# Fitting a minibinder to a phage tail assembly chaperone

A binder for this site must satisfy two kinds of chemistry at once. The target, a phage tail assembly chaperone from Thalassolituus (possibly a single domain of it), presents a largely helical surface where nonpolar side chains lie among asparagines, serines and charged groups. Covering the nonpolar parts is favorable, but any polar group buried along with them needs a new partner in place of water.

Target sequence: MSEETGKKIGLTIGEDELRFNVSLSAYNNCLNSMTESNKVAPSFNFAIATVHPEDKEKLMVWLDQGLATDIAGHLMTEFRPKVQITVKA

Starting binder, 73 residues: SRLEELASSSEKGRRALDIALDFYESYEKYGSGYTEEQIENDLEDAAQNAREWYDLDDEIGEIAIDAFYELLA

Every complex described here is a model, and every outcome is computed rather than measured. Each trial alters the reference, meaning the best design so far, and all changed positions belong to the binder.

At the start, the binder's second helix lays F23 against target N45, I48 and A49, and Y30 against target V40, A41 and F44. Its third helix supplies hydrogen bonds from D45 and N49, along with the large ring of W53.

## The second helix and the adjoining loop

Trial 1 changes D to E at position 22, E to D at 25, K to S at 29 and Y to W at 30. In this variant, the binder's predicted hold on the target is weaker. Binder E22 still touches target K56 but loses the salt bridge, and S29 reaches neither target F44 nor D64. The larger W30 also leaves target F44. These losses plausibly outweigh any relief from moving the acid at 25 away from target D64.

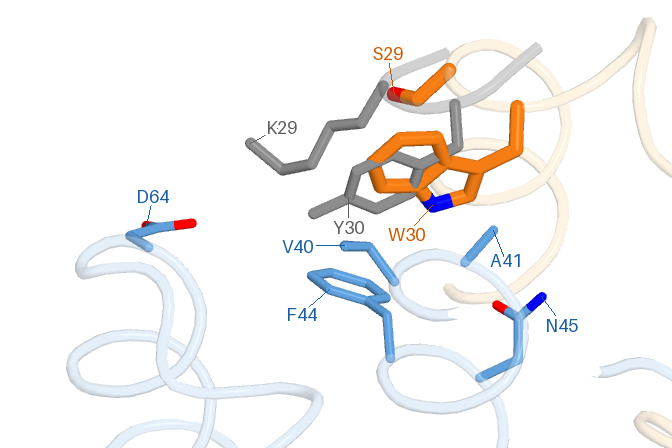
Y to W at 30 and K to S at 29 near target V40, A41, F44 and D64, with old side chains gray, new ones orange and target residues blue. Only one of the repeated predictions is pictured each time, with dashes for its possible hydrogen bonds; the text counts only contacts that most of the models share.

Trial 2 changes F to W at position 23, E to D at 25, E to N at 52 and Y to L at 54. As far as predicted binding goes, the set is severely detrimental. The binder cannot be placed reliably, so its new contacts are unknown. In the reference, binder E52 hydrogen-bonds to target N21 and Y54 rests on target P53. Shortening them while enlarging the ring at 23 may disturb several supports together.

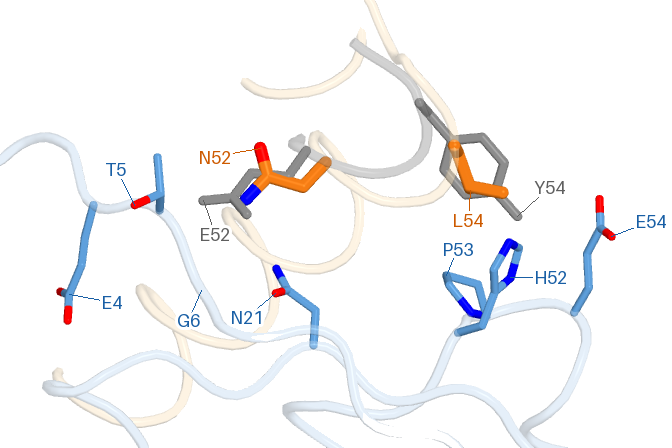
E to N at 52 and Y to L at 54, shown with target N21, H52, P53 and E54.

Trial 3 changes F to L at position 23 and Y to L at 34. The computed outcome is a loss of binding. Binder L23 keeps target N45 but no longer reaches I48 or A49, suggesting that leucine covers this patch less well than a flat ring. Binder L34 touches target A41 and P42 but cannot make tyrosine's hydrogen bond to N45. New contacts elsewhere apparently do not compensate.

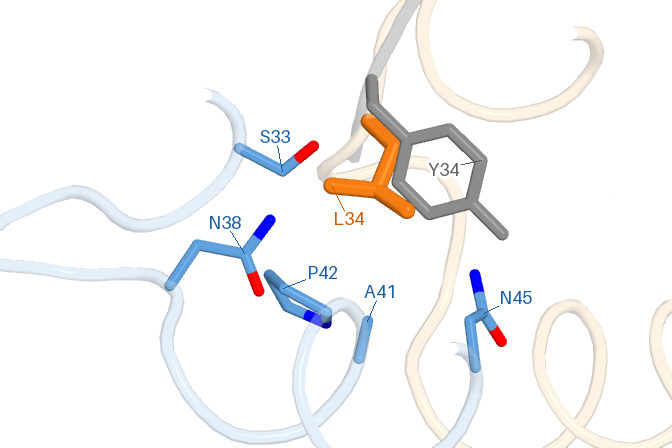
Y to L at 34, shown with target N38, A41, P42 and N45.

Trial 4 changes F to L at position 23, S to V at 32, G to P at 33 and L to I at 43. From what the model says, this likely diminishes binding greatly. Binder L23 again misses target I48 and A49, V32 only grazes target N38, and I43 stays off the interface. Proline at 33 loses the backbone hydrogen bond to target N38, perhaps because it restricts the loop and lacks an amide hydrogen. Binder D45 also loses its bond to target N29.

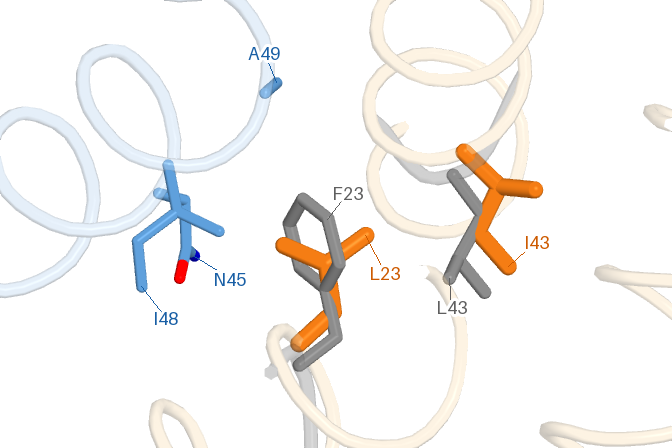
F to L at 23 and L to I at 43, shown with target N45, I48 and A49.

## The third helix and its neighbors

Trial 5 changes Y to R at position 34 and N to D at 49. The predicted effect on target engagement is a reduction relative to the reference. Binder R34 only brushes the surface, losing the hydrogen bond to target N45. Binder D49 remains against the target but gives up asparagine's bonds to target N21 and the backbone of A49, T50 and V51. Aspartate cannot donate a hydrogen to backbone carbonyls, which may explain part of the loss.

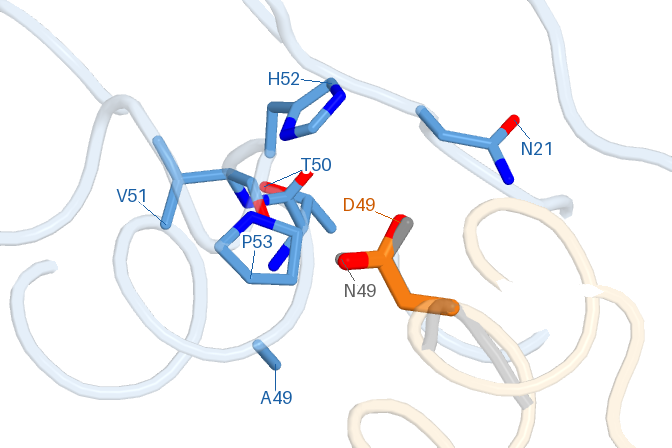
N to D at 49, shown with target N21, A49, T50 and V51.

Trial 6 changes Y to W at position 34, N to Y at 41, D to L at 42 and W to Y at 53. The modelled hold on the target is far weaker, and no dependable arrangement emerges. Binder W53 had spanned target K8, N21, H52 and P53, a surface that tyrosine may cover less fully. The bulkier residues at 34, 41 and 42 could equally be responsible.

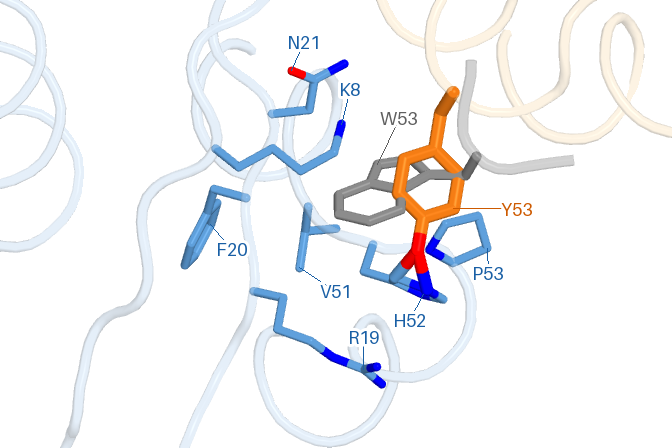
W to Y at 53, shown with target K8, N21, H52 and P53.

Trial 7 changes F to W at position 23, Y to F at 30, D to N at 42 and D to E at 45. For predicted binding, the combination is strongly detrimental. Binder W23 loses target I48 and A49, as leucine did, so shape seems to matter more than size. The longer E45 bonds to target S23 and S25 instead of bridging S25 and N29. Binder N42 picks up target N29, and F30 keeps tyrosine's contacts, making those two less likely culprits.

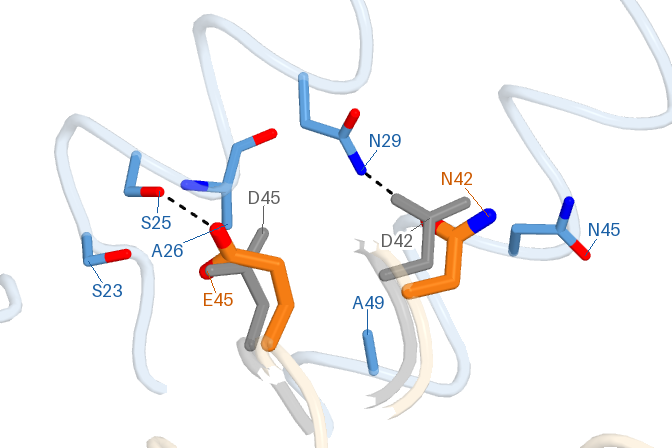
D to E at 45 and D to N at 42, shown with target S23, S25, N29 and N45.

Trial 8 changes E to Q at position 25, Q to L at 38 and A to E at 46. The outcome is a large predicted loss of binding, with the binder's placement uncertain. Binder E25 and Q38 had made no firm favorable contact, whereas A46 sits directly against target A49. A glutamate there may lack both room and a partner for its charge.

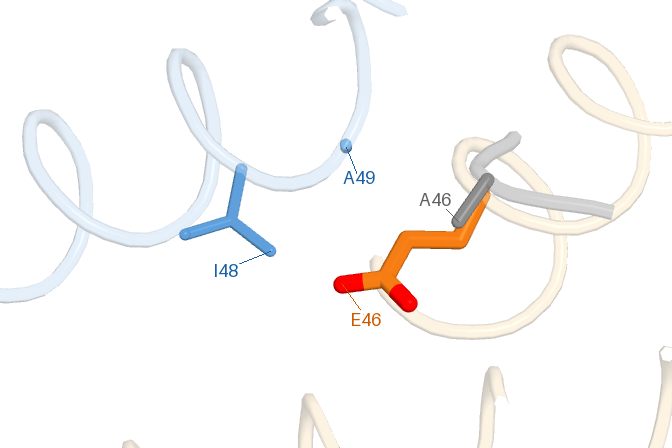
A to E at 46, shown with target I48 and A49.

Trial 9 changes S to H at position 26 and A to E at 46. The model suggests that this pair sharply diminishes binding, and it again finds no trustworthy complex. The small binder S26 had fitted against target F44 while hydrogen-bonding to N45, and a histidine ring could crowd that space. Since the glutamate at 46 is also present, histidine's own effect remains unknown.

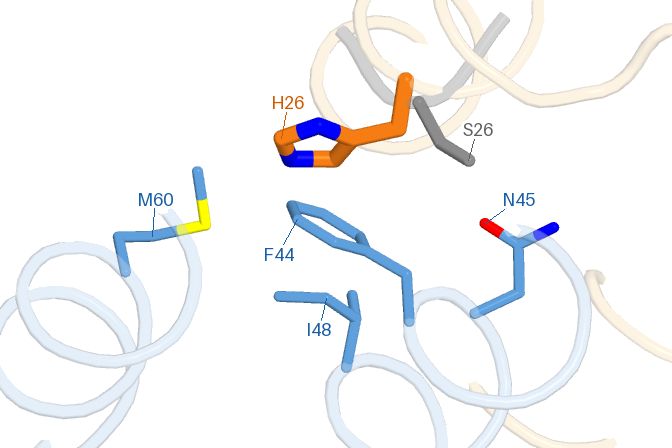
S to H at 26, shown with target F44, N45, I48 and M60.

Trial 10 changes D to S at position 22, D to S at 45 and A to Y at 46. Computed engagement falls far below the reference. Binder S22 replaces the salt bridge to target K56 with a hydrogen bond, and S45 loses the bonds to target S25 and N29. Binder Y46 adds contact with target I48, but contacts elsewhere loosen, including the loop's bond to target N38. The ring may be wedging the surfaces apart.

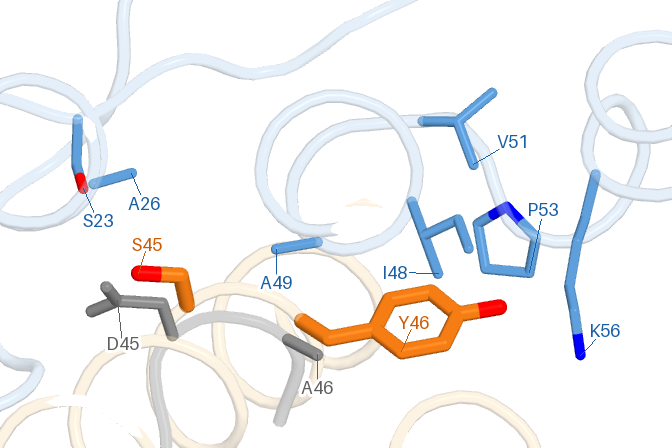
D to S at 45 and A to Y at 46, shown with target A26, I48 and A49.

## Around the target's V40, A41 and F44

Trial 11 changes E to F at position 25, Y to R at 30 and D to G at 42. This variant is predicted to hold the target more weakly. Binder F25 finds no lasting partner, and R30 keeps target F44 but leaves V40 and A41. A flexible, charged chain is probably a poor cover for this nonpolar patch. Glycine at 42 makes little contact and may also destabilize its helix.

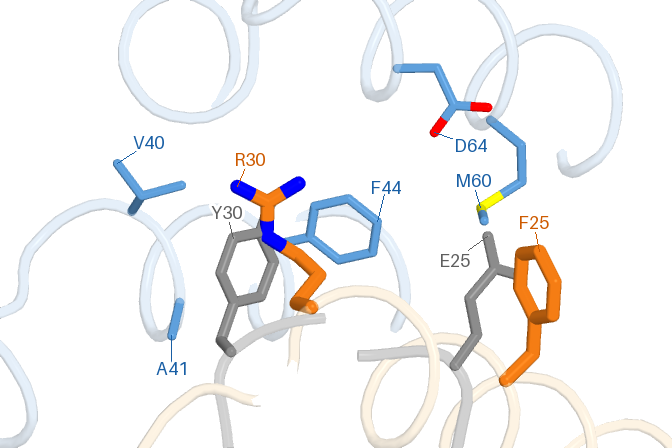
Y to R at 30 and E to F at 25, shown with target V40, A41, F44 and D64.

Trial 12 changes D to E at position 18, E to W at 25 and Y to F at 30. As far as predicted binding goes, the set is neutral, and the reference stays. Binder F30 covers target V40, A41 and F44 just as tyrosine does, so the hydroxyl looks dispensable. Binder E18 only skims target K56, as aspartate did, and W25 makes no stable contact. The repulsion near target D64 disappears, but so does that residue's salt bridge with binder K29, and the two may cancel.

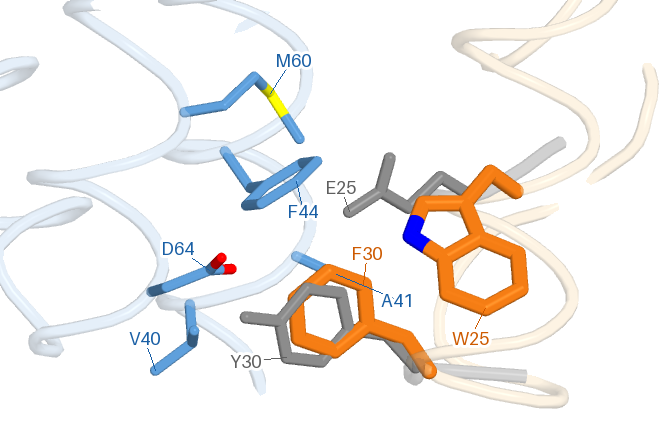
Y to F at 30 and E to W at 25, shown with target V40, A41, F44 and D64.

Trial 13 changes Y to F at position 30, G to Q at 33 and Q to E at 48. The outcome is a predicted gain in binding, and all three changes enter the reference. Binder F30 preserves the ring contacts, while E48 stays clear of the target. Binder Q33 keeps the backbone bond to target N38 and also settles against that residue, a plausible though unisolated source of the gain. Binder Y34 gains a bond to the backbone of target A41, while N49 loses its bond to target N21.

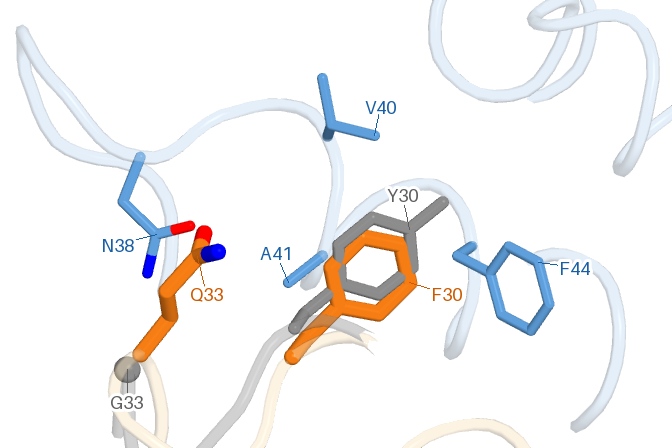
Y to F at 30 and G to Q at 33, shown with target N38, V40, A41 and F44.

## The interface core and its surroundings

Trial 14 changes F to Y at position 23, A to V at 46 and W to M at 53. According to the model, these likely diminish binding severely, leaving the binder without a reliable position. Tyrosine may push a hydroxyl toward target I48 and A49, valine may crowd target A49, and methionine lacks the broad face that met target H52 and P53. Any of these could account for the result.

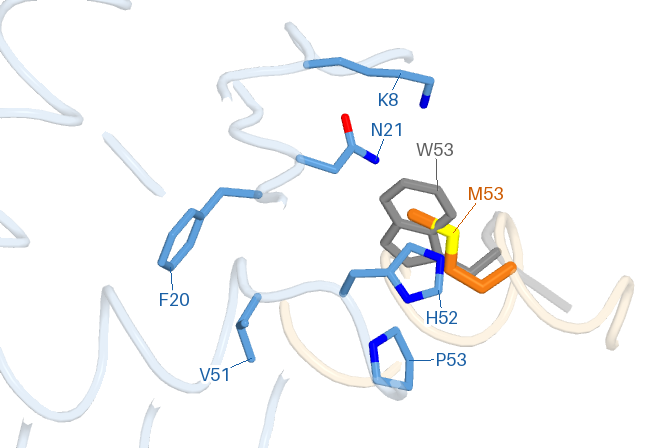
W to M at 53, shown with target K8, N21, H52 and P53.

Trial 15 changes I to L at position 39, D to H at 45 and Y to F at 54. Predicted engagement is reduced relative to the reference. Binder L39 loses only a faint contact, and F54 still rests on target P53. Binder H45 keeps the hydrogen bond to target S25 but merely touches N29. Although binder D42 now bonds to target N29, aspartate at 45 appears better shaped to link both partners.

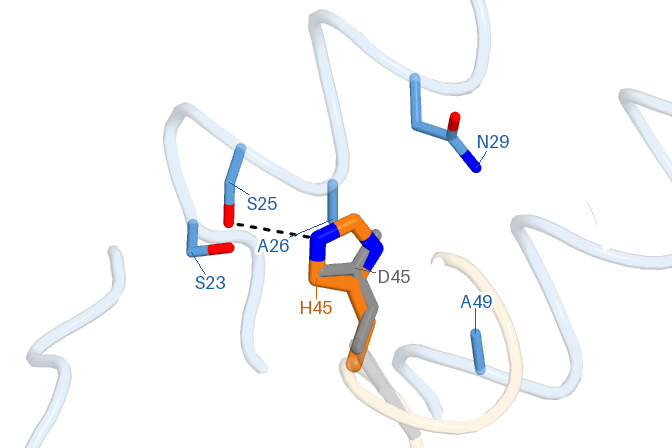
D to H at 45, shown with target S25, A26 and N29.

Trial 16 changes Y to Q at position 34, E to F at 36, D to N at 42 and E to I at 70. The binder's modelled hold is stronger, and all four changes carry forward. Binder Q34 still touches target A41 and hydrogen-bonds to N45, a bond that leucine and arginine lacked, so a ring seems unnecessary here. Binder N42 stays against target N45 without aspartate's hydrogen bond, and N41 meets target N29. Neither F36 nor I70 engages the target steadily. With some hydrogen bonds lost, the contacts do not readily explain the gain.

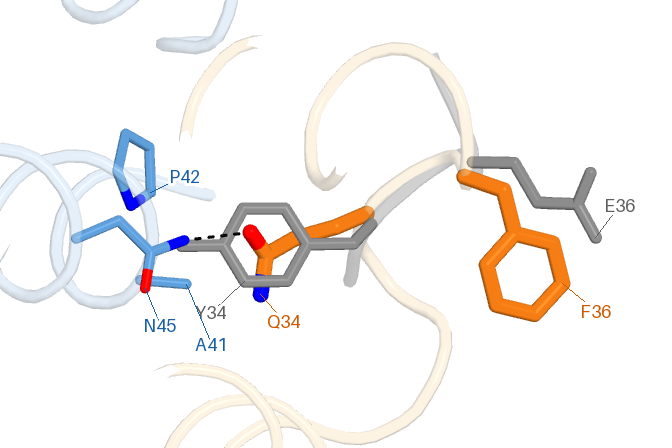
Y to Q at 34 and E to F at 36, shown with target A41, P42 and N45.

Trial 17 changes K to D at position 12 and E to L at 28. For predicted binding the pair is beneficial, and both changes are kept. Neither position makes lasting contact with the target before or after. Elsewhere, binder E52 comes to rest against target N21, and binder Y54 gains a hydrogen bond to target E54. The effect is presumably indirect, perhaps through the stability or placement of the second helix.

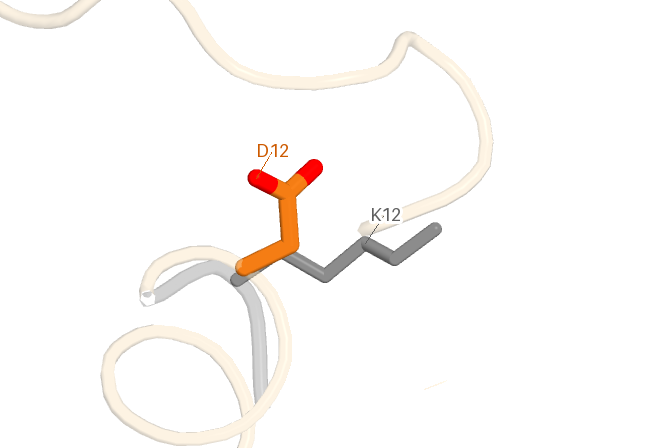
K to D at 12, with no target residue close enough to be drawn.

## What this target wants

The design from trial 17 is the best overall. It is predicted to bind far better than the start, with a confidently modelled interface.

Final binder: SRLEELASSSEDGRRALDIALDFYESYLKFGSQQTFEQIENNLEDAAENAREWYDLDDEIGEIAIDAFYILLA

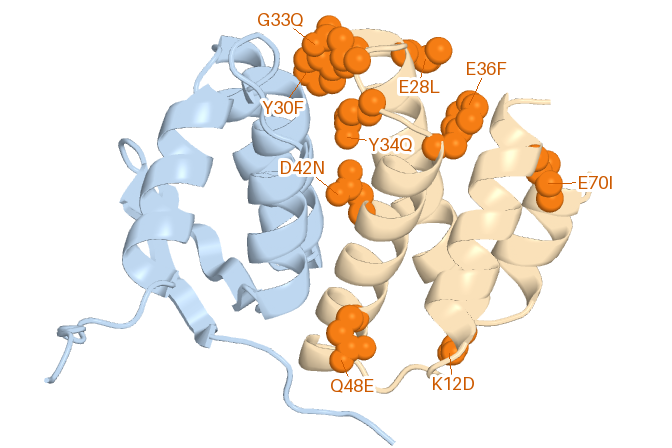
The final complex, with the target pale blue, the binder pale orange and side chains that differ from the start as orange spheres.

Because the changes came in groups, preferences at single positions are inferences. The predictions favor aromatic binder side chains of particular shapes: F23 against target N45, I48 and A49, phenylalanine or tyrosine at 30 over target V40, A41 and F44, and W53 across target K8, N21, H52 and P53. Between these, they favor small residues, with binder S26 beside target F44 and N45, and binder A46 against target A49.

Among polar groups, they favor binder D22 paired with target K56, binder D45 linking target S25 and N29, and binder N49 bonding to the target backbone. In the loop, glutamine at 33 preserves the backbone bond to target N38, and glutamine at 34 preserves the bond to target N45. At the edge, the final binder pairs E52 with target K8 and sets Y54 against target P53 and E54.

The predictions argue against replacing F23, D45 or W53, enlarging 26 or 46, putting proline at 33, or placing a charge at 30 or 49. Added bulk helps little by itself here: the favored side chains fit the available space and give nearby polar groups a partner.